# Minibinder swaps against a Hoeflea DUF2293 protein

The target was the DUF2293 domain-containing protein from Hoeflea.

Target sequence: MTERLFKAKAVEKHMLKHFPNCPPVHRDEIVRRVVKRTWRDATIGRAVGITVTNYIRHRLTDYEMLMKRHGLTREEARAAEAGTVKVILQSWQKPLDQAELRITILPIKIGNDVDGNDDA

Starting minibinder: MTKKEFVRLSVEFVERNRKKYPRLAYILSFADEIPRDAIIDLILFHAERDPDLYRELTEYLQAN

Predicted starting complex, target first:
């Protein structure tokens, strides 16, 4: 069992490399959260990835509100916000997204809504 | 199908089957208070975990 502490400069370098579009205010807080704890059997990439995902979910989505105001379970709230977490995460890794078809567990493709009447 | 169509049909199905799927009926009762993508993810979350819901919702969506 190996516990590691990561150094702030290494974490910051990893963030700048893999999440170049992450706003500095969020990057700095994520760096602080990574370096303040030990990590069991984790690479820097895993430690940062876990911290980024948790930060986005808890600070940048309605995850807490869904549990507190609508009575969703933790797993339901996590599922409800998974798409938003993914969109934010992807926006930090590269320019904002192209449209995607959602491949679901159901044998139904769900695409974005079509605004064919915008000029009406 | 679009996100709007998926949610509309799913709400119709669940309203017709409230007694069989009470948790999802509850969740869909506030569908207009949360983003469409979140509602879609909640529907899929429950369908993944309930084989009857999976089958019946799929059949409803494919018939409409």
């Amino acid at each position: 069992m190996t516990e590691r502490l990561f150094k702030a400069k290494a974490v910051e370098k990893h963030m700048l490399k893999h999440f170049p579009n992450c706003p500095p205010v969020h990057r700095d807080e994520i760096v602080r959260r990574v370096v303040k704890r030990t990590w069991r059997d984790a690479t820097i990439g895993r430690a940062v990835g876990i911290t980024v995902t948790n930060y986005i979910r808890h600070r940048l989505t309605d995850y807490e509100m869904l549990m507190k105001r609508h009575g969703l379970t933790r797993e339901e709230a996590r599922a409800a916000e998974a798409g938003t977490v993914k969109v934010i995460l992807q926006s930090w890794q590269k320019p904002l997204d192209q449209a995607e078809l959602r491949i679901t567990i159901l044998p139904i493709k769900i695409g974005n809504d079509v605004d064919g009447n915008d000029d009406a | 199908m679009t996100k709007k169509e998926f949610v509309r049909l799913s709400v119709e199905f669940v309203e017709r089957n409230r007694k069989k799927y009470p948790r999802l009926a509850y969740i869909l009762s506030f569908a207009d208070e949360i983003p469409r993508d979140a509602i879609i993810d909640l529907i899929l979350f429950h369908a993944e975990r309930d084989p009857d819901l999976y089958r019946e919702l799929t059949e409803y969506l494919q018939a409409n």

All structures and binding effects described here were computed, and none was checked by experiment.

## Helix 3 and the binder's N-terminal end

The first candidate, L42->S in binder helix 3, was a poorer predicted binder than the start. The leucine had rested against target L72, E76 and A80, and with serine the model could not place the binder reliably. A small polar side chain probably left that patch unfilled.

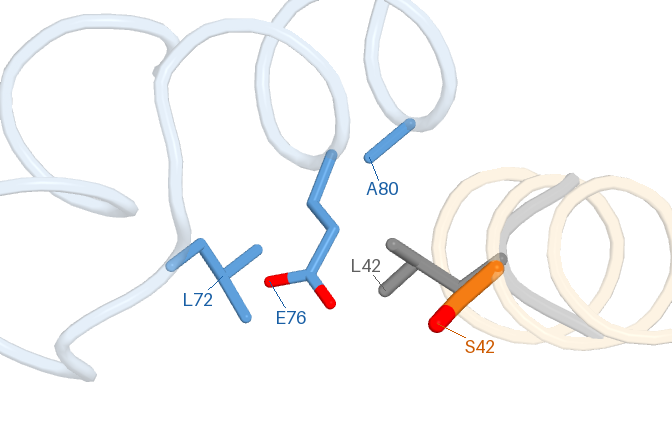
L42->S beside target L72, E76 and A80, with the old side chain gray, the new one orange and target residues blue. Each close-up shows one of several predicted models, with close polar atoms joined by dashes; only those that persist from model to model count as bonds in the text.

K3->E, in helix 1, left predicted affinity about level. The lysine had touched target I110 and hydrogen bonded with G111, N112 and D113. The glutamate version had no dependable placement, so contacts could not explain the tie. The starting design stayed.

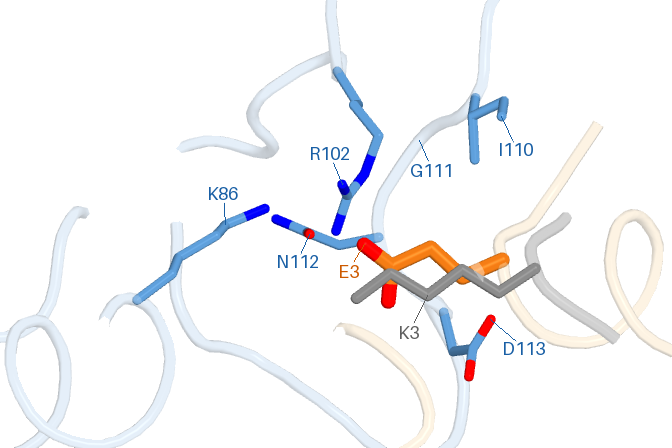
K3->E near target I110, G111, N112 and D113.

With K3->R and P35->K together, predicted affinity rose. Arginine kept the lysine's contacts and added more with target G111 and R102, despite the latter's like charge. In the binder loop, where proline had made no steady contact, K35 formed a salt bridge with target E81 and a hydrogen bond with T84. Either swap could have contributed, and both entered the best design so far.

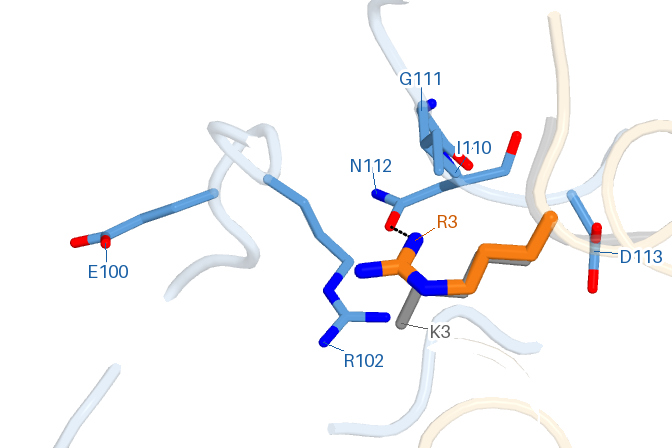
K3->R with target R102 and I110 through D113.

## Helix 3 against target A79 and A80

D41->N gave a better predicted binder and was kept. Aspartate had touched target A80 and paired with R102. Asparagine stayed on A80 and hydrogen bonded to its backbone, plausibly because an amide can donate a hydrogen where a carboxylate cannot. The gain came even though binder positions 37 and 41 both lost salt bridges to target R102.

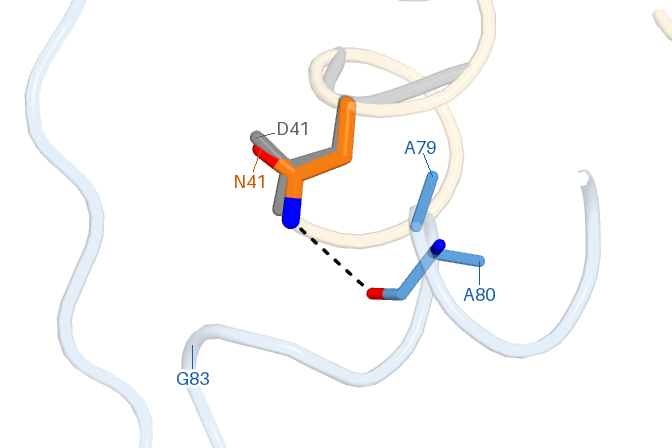
D41->N beside target A79, A80 and G83.

A38->T made the design less likely to bind, by the model. Alanine had sat against target A80, whereas threonine reached L66 and hydrogen bonded to E81. Binder K35 lost its salt bridge to that same glutamate, suggesting that the new bond displaced a more useful one.

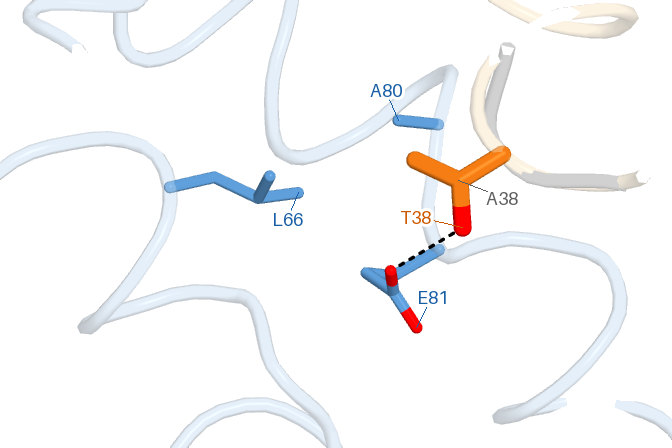
A38->T with target L66, A80 and E81.

F45->H made little difference to predicted affinity and was not kept. Phenylalanine had covered target E75, E76 and A79, and histidine still covered E75 and A79. A flat ring seemed adequate here even when smaller and more polar.

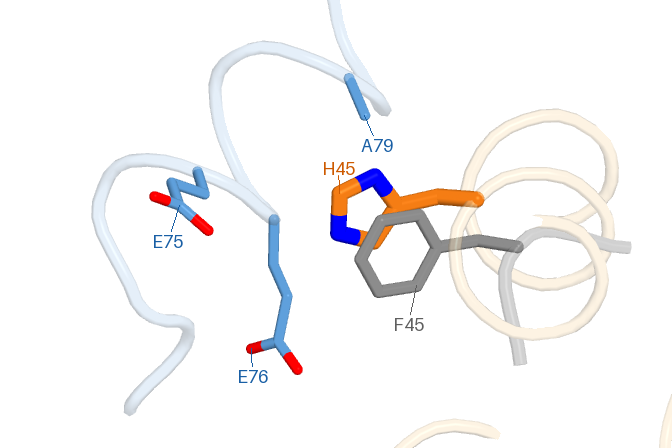
F45->H against target E75, E76 and A79.

The candidate combining K35->N and N41->S was a far poorer predicted binder. Position 35 lost its links to target E81 and T84, while serine touched A80 without bonding to its backbone. Both shorter side chains probably fell short of their partners, though their shares of the loss could not be separated.

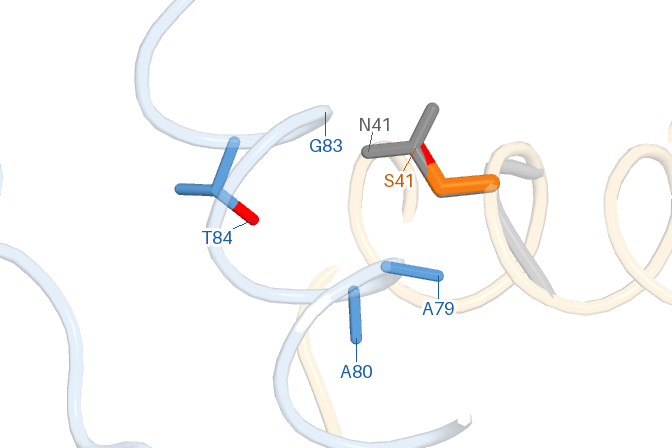
N41->S near target A79, A80, G83 and T84.

## Helices 2 and 3 around target H70 and L72

Predicted affinity fell with I27->V plus F45->L. In helix 2, the shorter valine gave up target L72 and only grazed E76. Leucine kept the ring's three partners, and new contacts appeared between binder I34 and target H70 and between binder R49 and target E75. These apparently did not offset the lost packing on L72, the missing ring, or both.

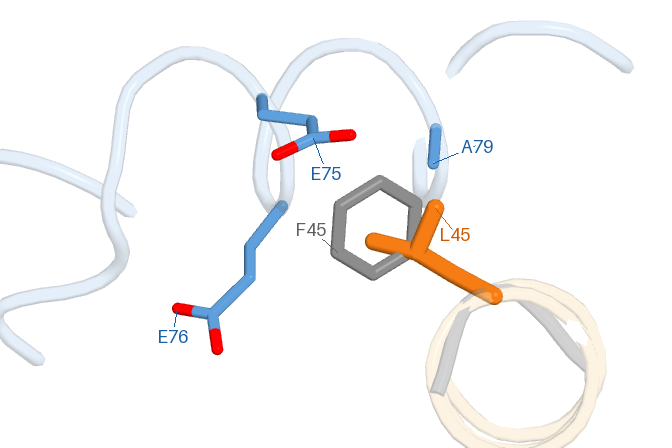
F45->L beside target E75, E76 and A79.

R23->F with F45->I also produced a poorer predicted binder. Arginine had bonded to the backbone of target G71 and paired with E76. Phenylalanine instead lay on target L72, E76 and A80, while I45 in the binder found no steady partner. The binder shifted, gaining contacts at target L66 and R69, but its Y26, I27 and F30 lost their hold on target H70 and L72.

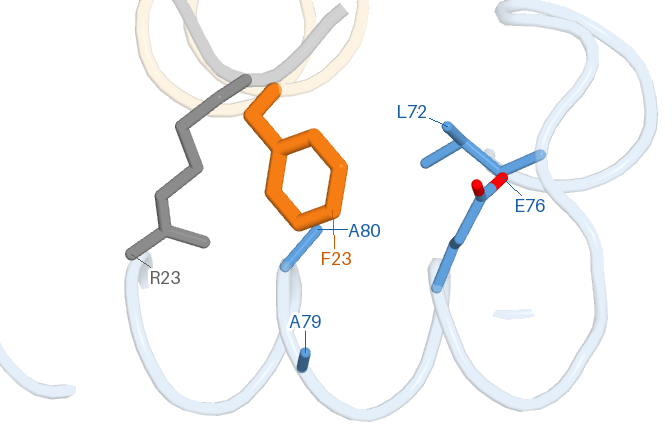
R23->F with target L72, E76, A79 and A80.

E33->T and L42->H together left the design far less likely to bind, by the model. The old residues had touched target H70 and the L72, E76 and A80 patch, respectively, and no reliable complex emerged without them. As with serine earlier, a polar group at binder position 42 may have suited the patch badly, but E33->T could have shared the blame.

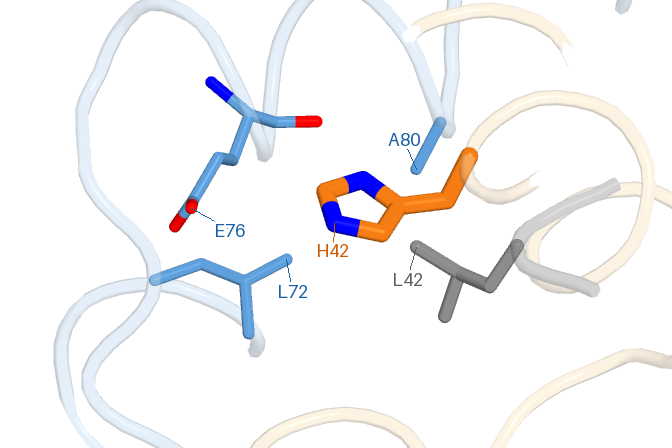
L42->H beside target L72, E76 and A80.

With F30->M and N41->V, predicted affinity fell sharply. Methionine preserved the contact with target H70. Valine touched target A79 and A80, but its side chain could not form asparagine's hydrogen bond. Binder K35 also lost target T84, and binder A38 lost target A80. That pattern pointed toward position 41, without isolating it.

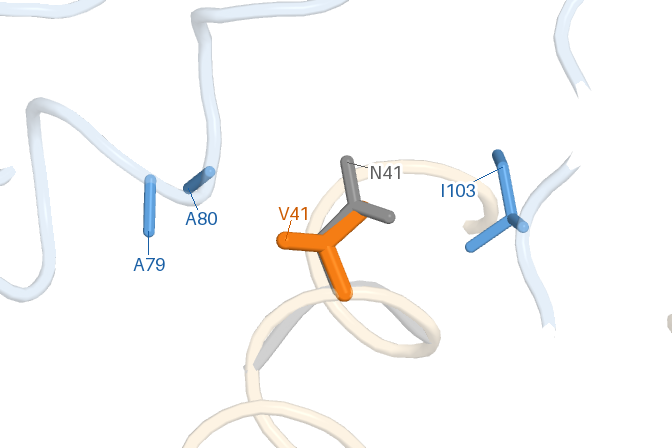
N41->V near target A79, A80 and I103.

F30->S alone gave a poorer predicted binder. The ring had rested on target H70, which serine hardly reached. Binder I34 picked up a contact there, but the hydrogen bonds from binder Y26 and K35 to target H70 and T84 disappeared. The large side chain may have helped seat its neighbors.

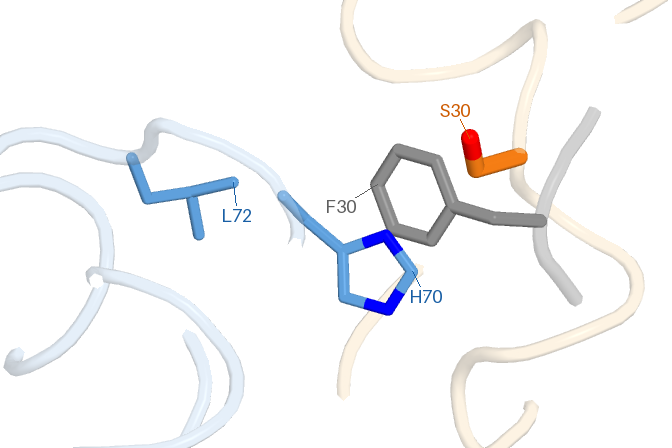
F30->S with target H70 and L72.

## The binder loop and the helix that follows it

I34->Q made binding far less likely, by the model. The loop isoleucine had leaned on target L66, and the glutamine version could not be placed with confidence. Losing a hydrophobic contact was a plausible cause, although the swap might also have disturbed the loop's shape.

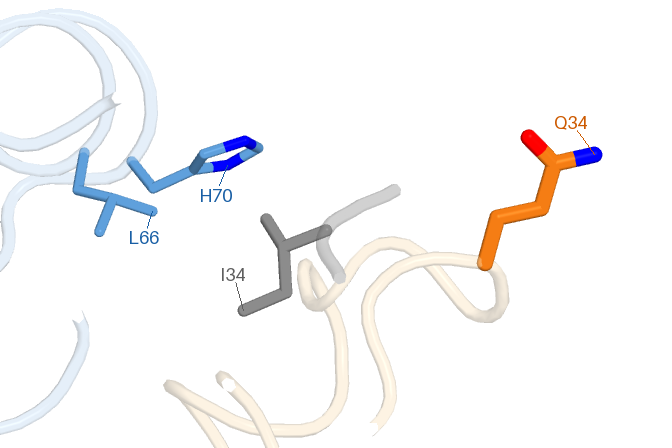
I34->Q beside target L66 and H70.

Predicted affinity fell with K35->Y. Lysine's salt bridge to target E81 and hydrogen bond to T84 were gone, and tyrosine made no lasting contact in return. This single swap supported the value of a long, positively charged side chain here.

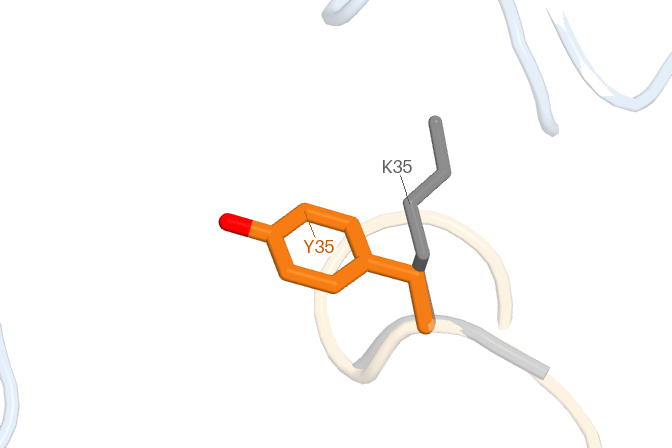
K35->Y, with no target residue close enough to be drawn.

The candidate with A38->E and F45->Y was about as likely to bind as the best design so far, by the model, and was not kept. Tyrosine retained the ring's contacts with target E75, E76 and A79. Glutamate traded target A80 for the like-charged D62 and E81, and binder K35 lost both its partners. The contacts did not explain why this cost so little.

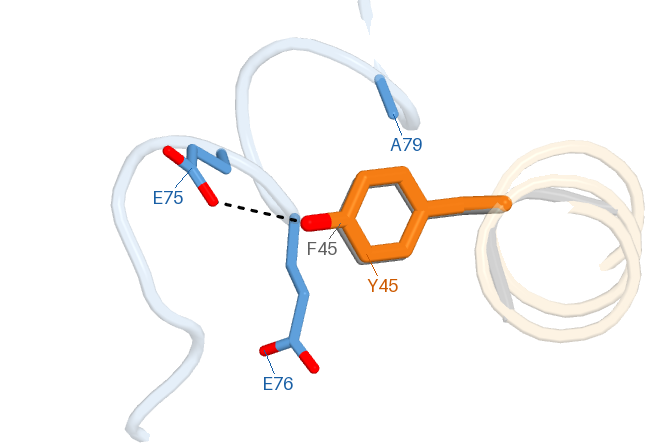
F45->Y against target E75, E76 and A79.

## Facing the target's C-terminal stretch

I40->F raised predicted affinity and was carried forward. In the best design so far, this helix 3 isoleucine had no steady target contact, whereas phenylalanine reached R102 and I110. The larger ring probably spanned a gap, offering a flat face to the arginine and a nonpolar surface to the target's isoleucine.

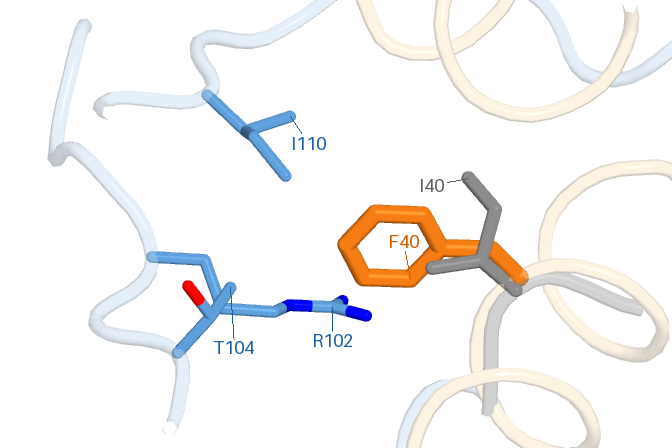
I40->F with target R102, T104 and I110.

D37->N plus L61->W left predicted affinity essentially unchanged, and neither was kept. Binder D37 had by then regained its salt bridge to target R102, but asparagine only brushed A80. In helix 4, tryptophan touched target I108 as leucine had. Binder R3, N41 and L44 also lost contacts with target G111, R102 and T104, respectively, at no evident net cost.

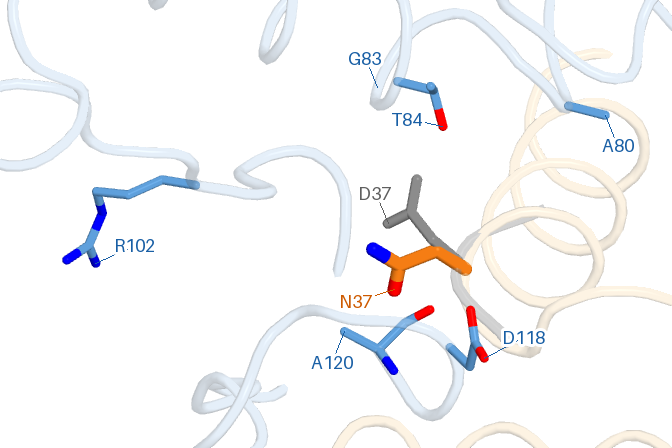
D37->N near target A80, T84, R102 and D118.

M1->Q with D37->E yielded a better predicted binder, and both were kept. Methionine had touched target I108 and made backbone hydrogen bonds with K109 and G111, while glutamine held nothing steadily. Glutamate gave up the bridge to target R102 and scarcely met A80. The binder shifted, and its R3 and K4 lost backbone bonds to the target's C-terminal stretch. These losses did not explain the gain, and neither swap could be credited alone.

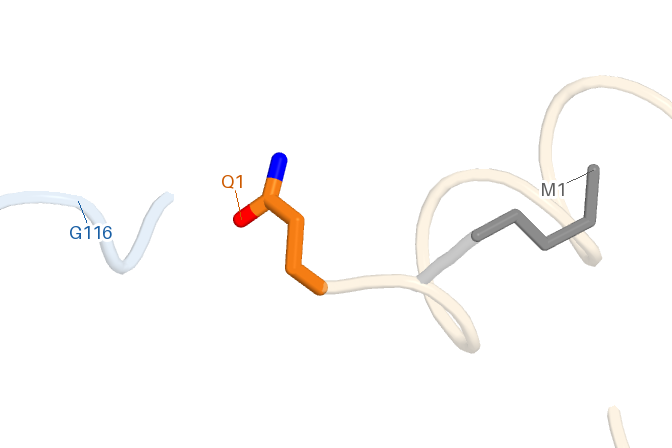
M1->Q with target G116.

## The interface as a whole

That candidate was the best overall, a far better predicted binder than the start, with a confidently modeled interface. It carried M1->Q, K3->R, P35->K, D37->E, I40->F and D41->N.

Final sequence: QTRKEFVRLSVEFVERNRKKYPRLAYILSFADEIKREAIFNLILFHAERDPDLYRELTEYLQAN

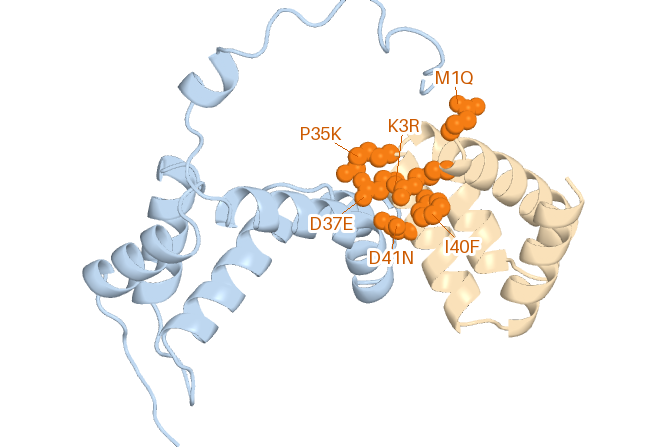
The final complex, with the target pale blue, the binder pale orange and side chains that differ from the start as orange spheres.

The predictions favored a binder seated on the target's stretch from L66 to T84. Its nonpolar contacts included binder I34 on target L66, F30 on target H70, I27 on target L72, and L42 on target L72, E76 and A80. Binder position 45 appeared to suit a ring: histidine and tyrosine were tolerated, while leucine and isoleucine fared worse, though only in paired swaps.

Around that core, the model favored polar side chains with enough reach: K35 for target E81 and T84, and N41 for the backbone of target A80. Binder R23 and H46 held target E76, Y26 bonded to the backbone of target H70, and E33 and R36 paired with target R69 and D119, though none of these five was varied alone. Binder positions 1, 3, 37 and 40 changed in improved candidates but had no steady contacts in the final interface, so they offered weaker guidance.

The predictions argued against polar replacements at binder positions 34 and 42, a small residue at 30, threonine in place of alanine at 38, and giving up the lysine at 35 or the amide at 41.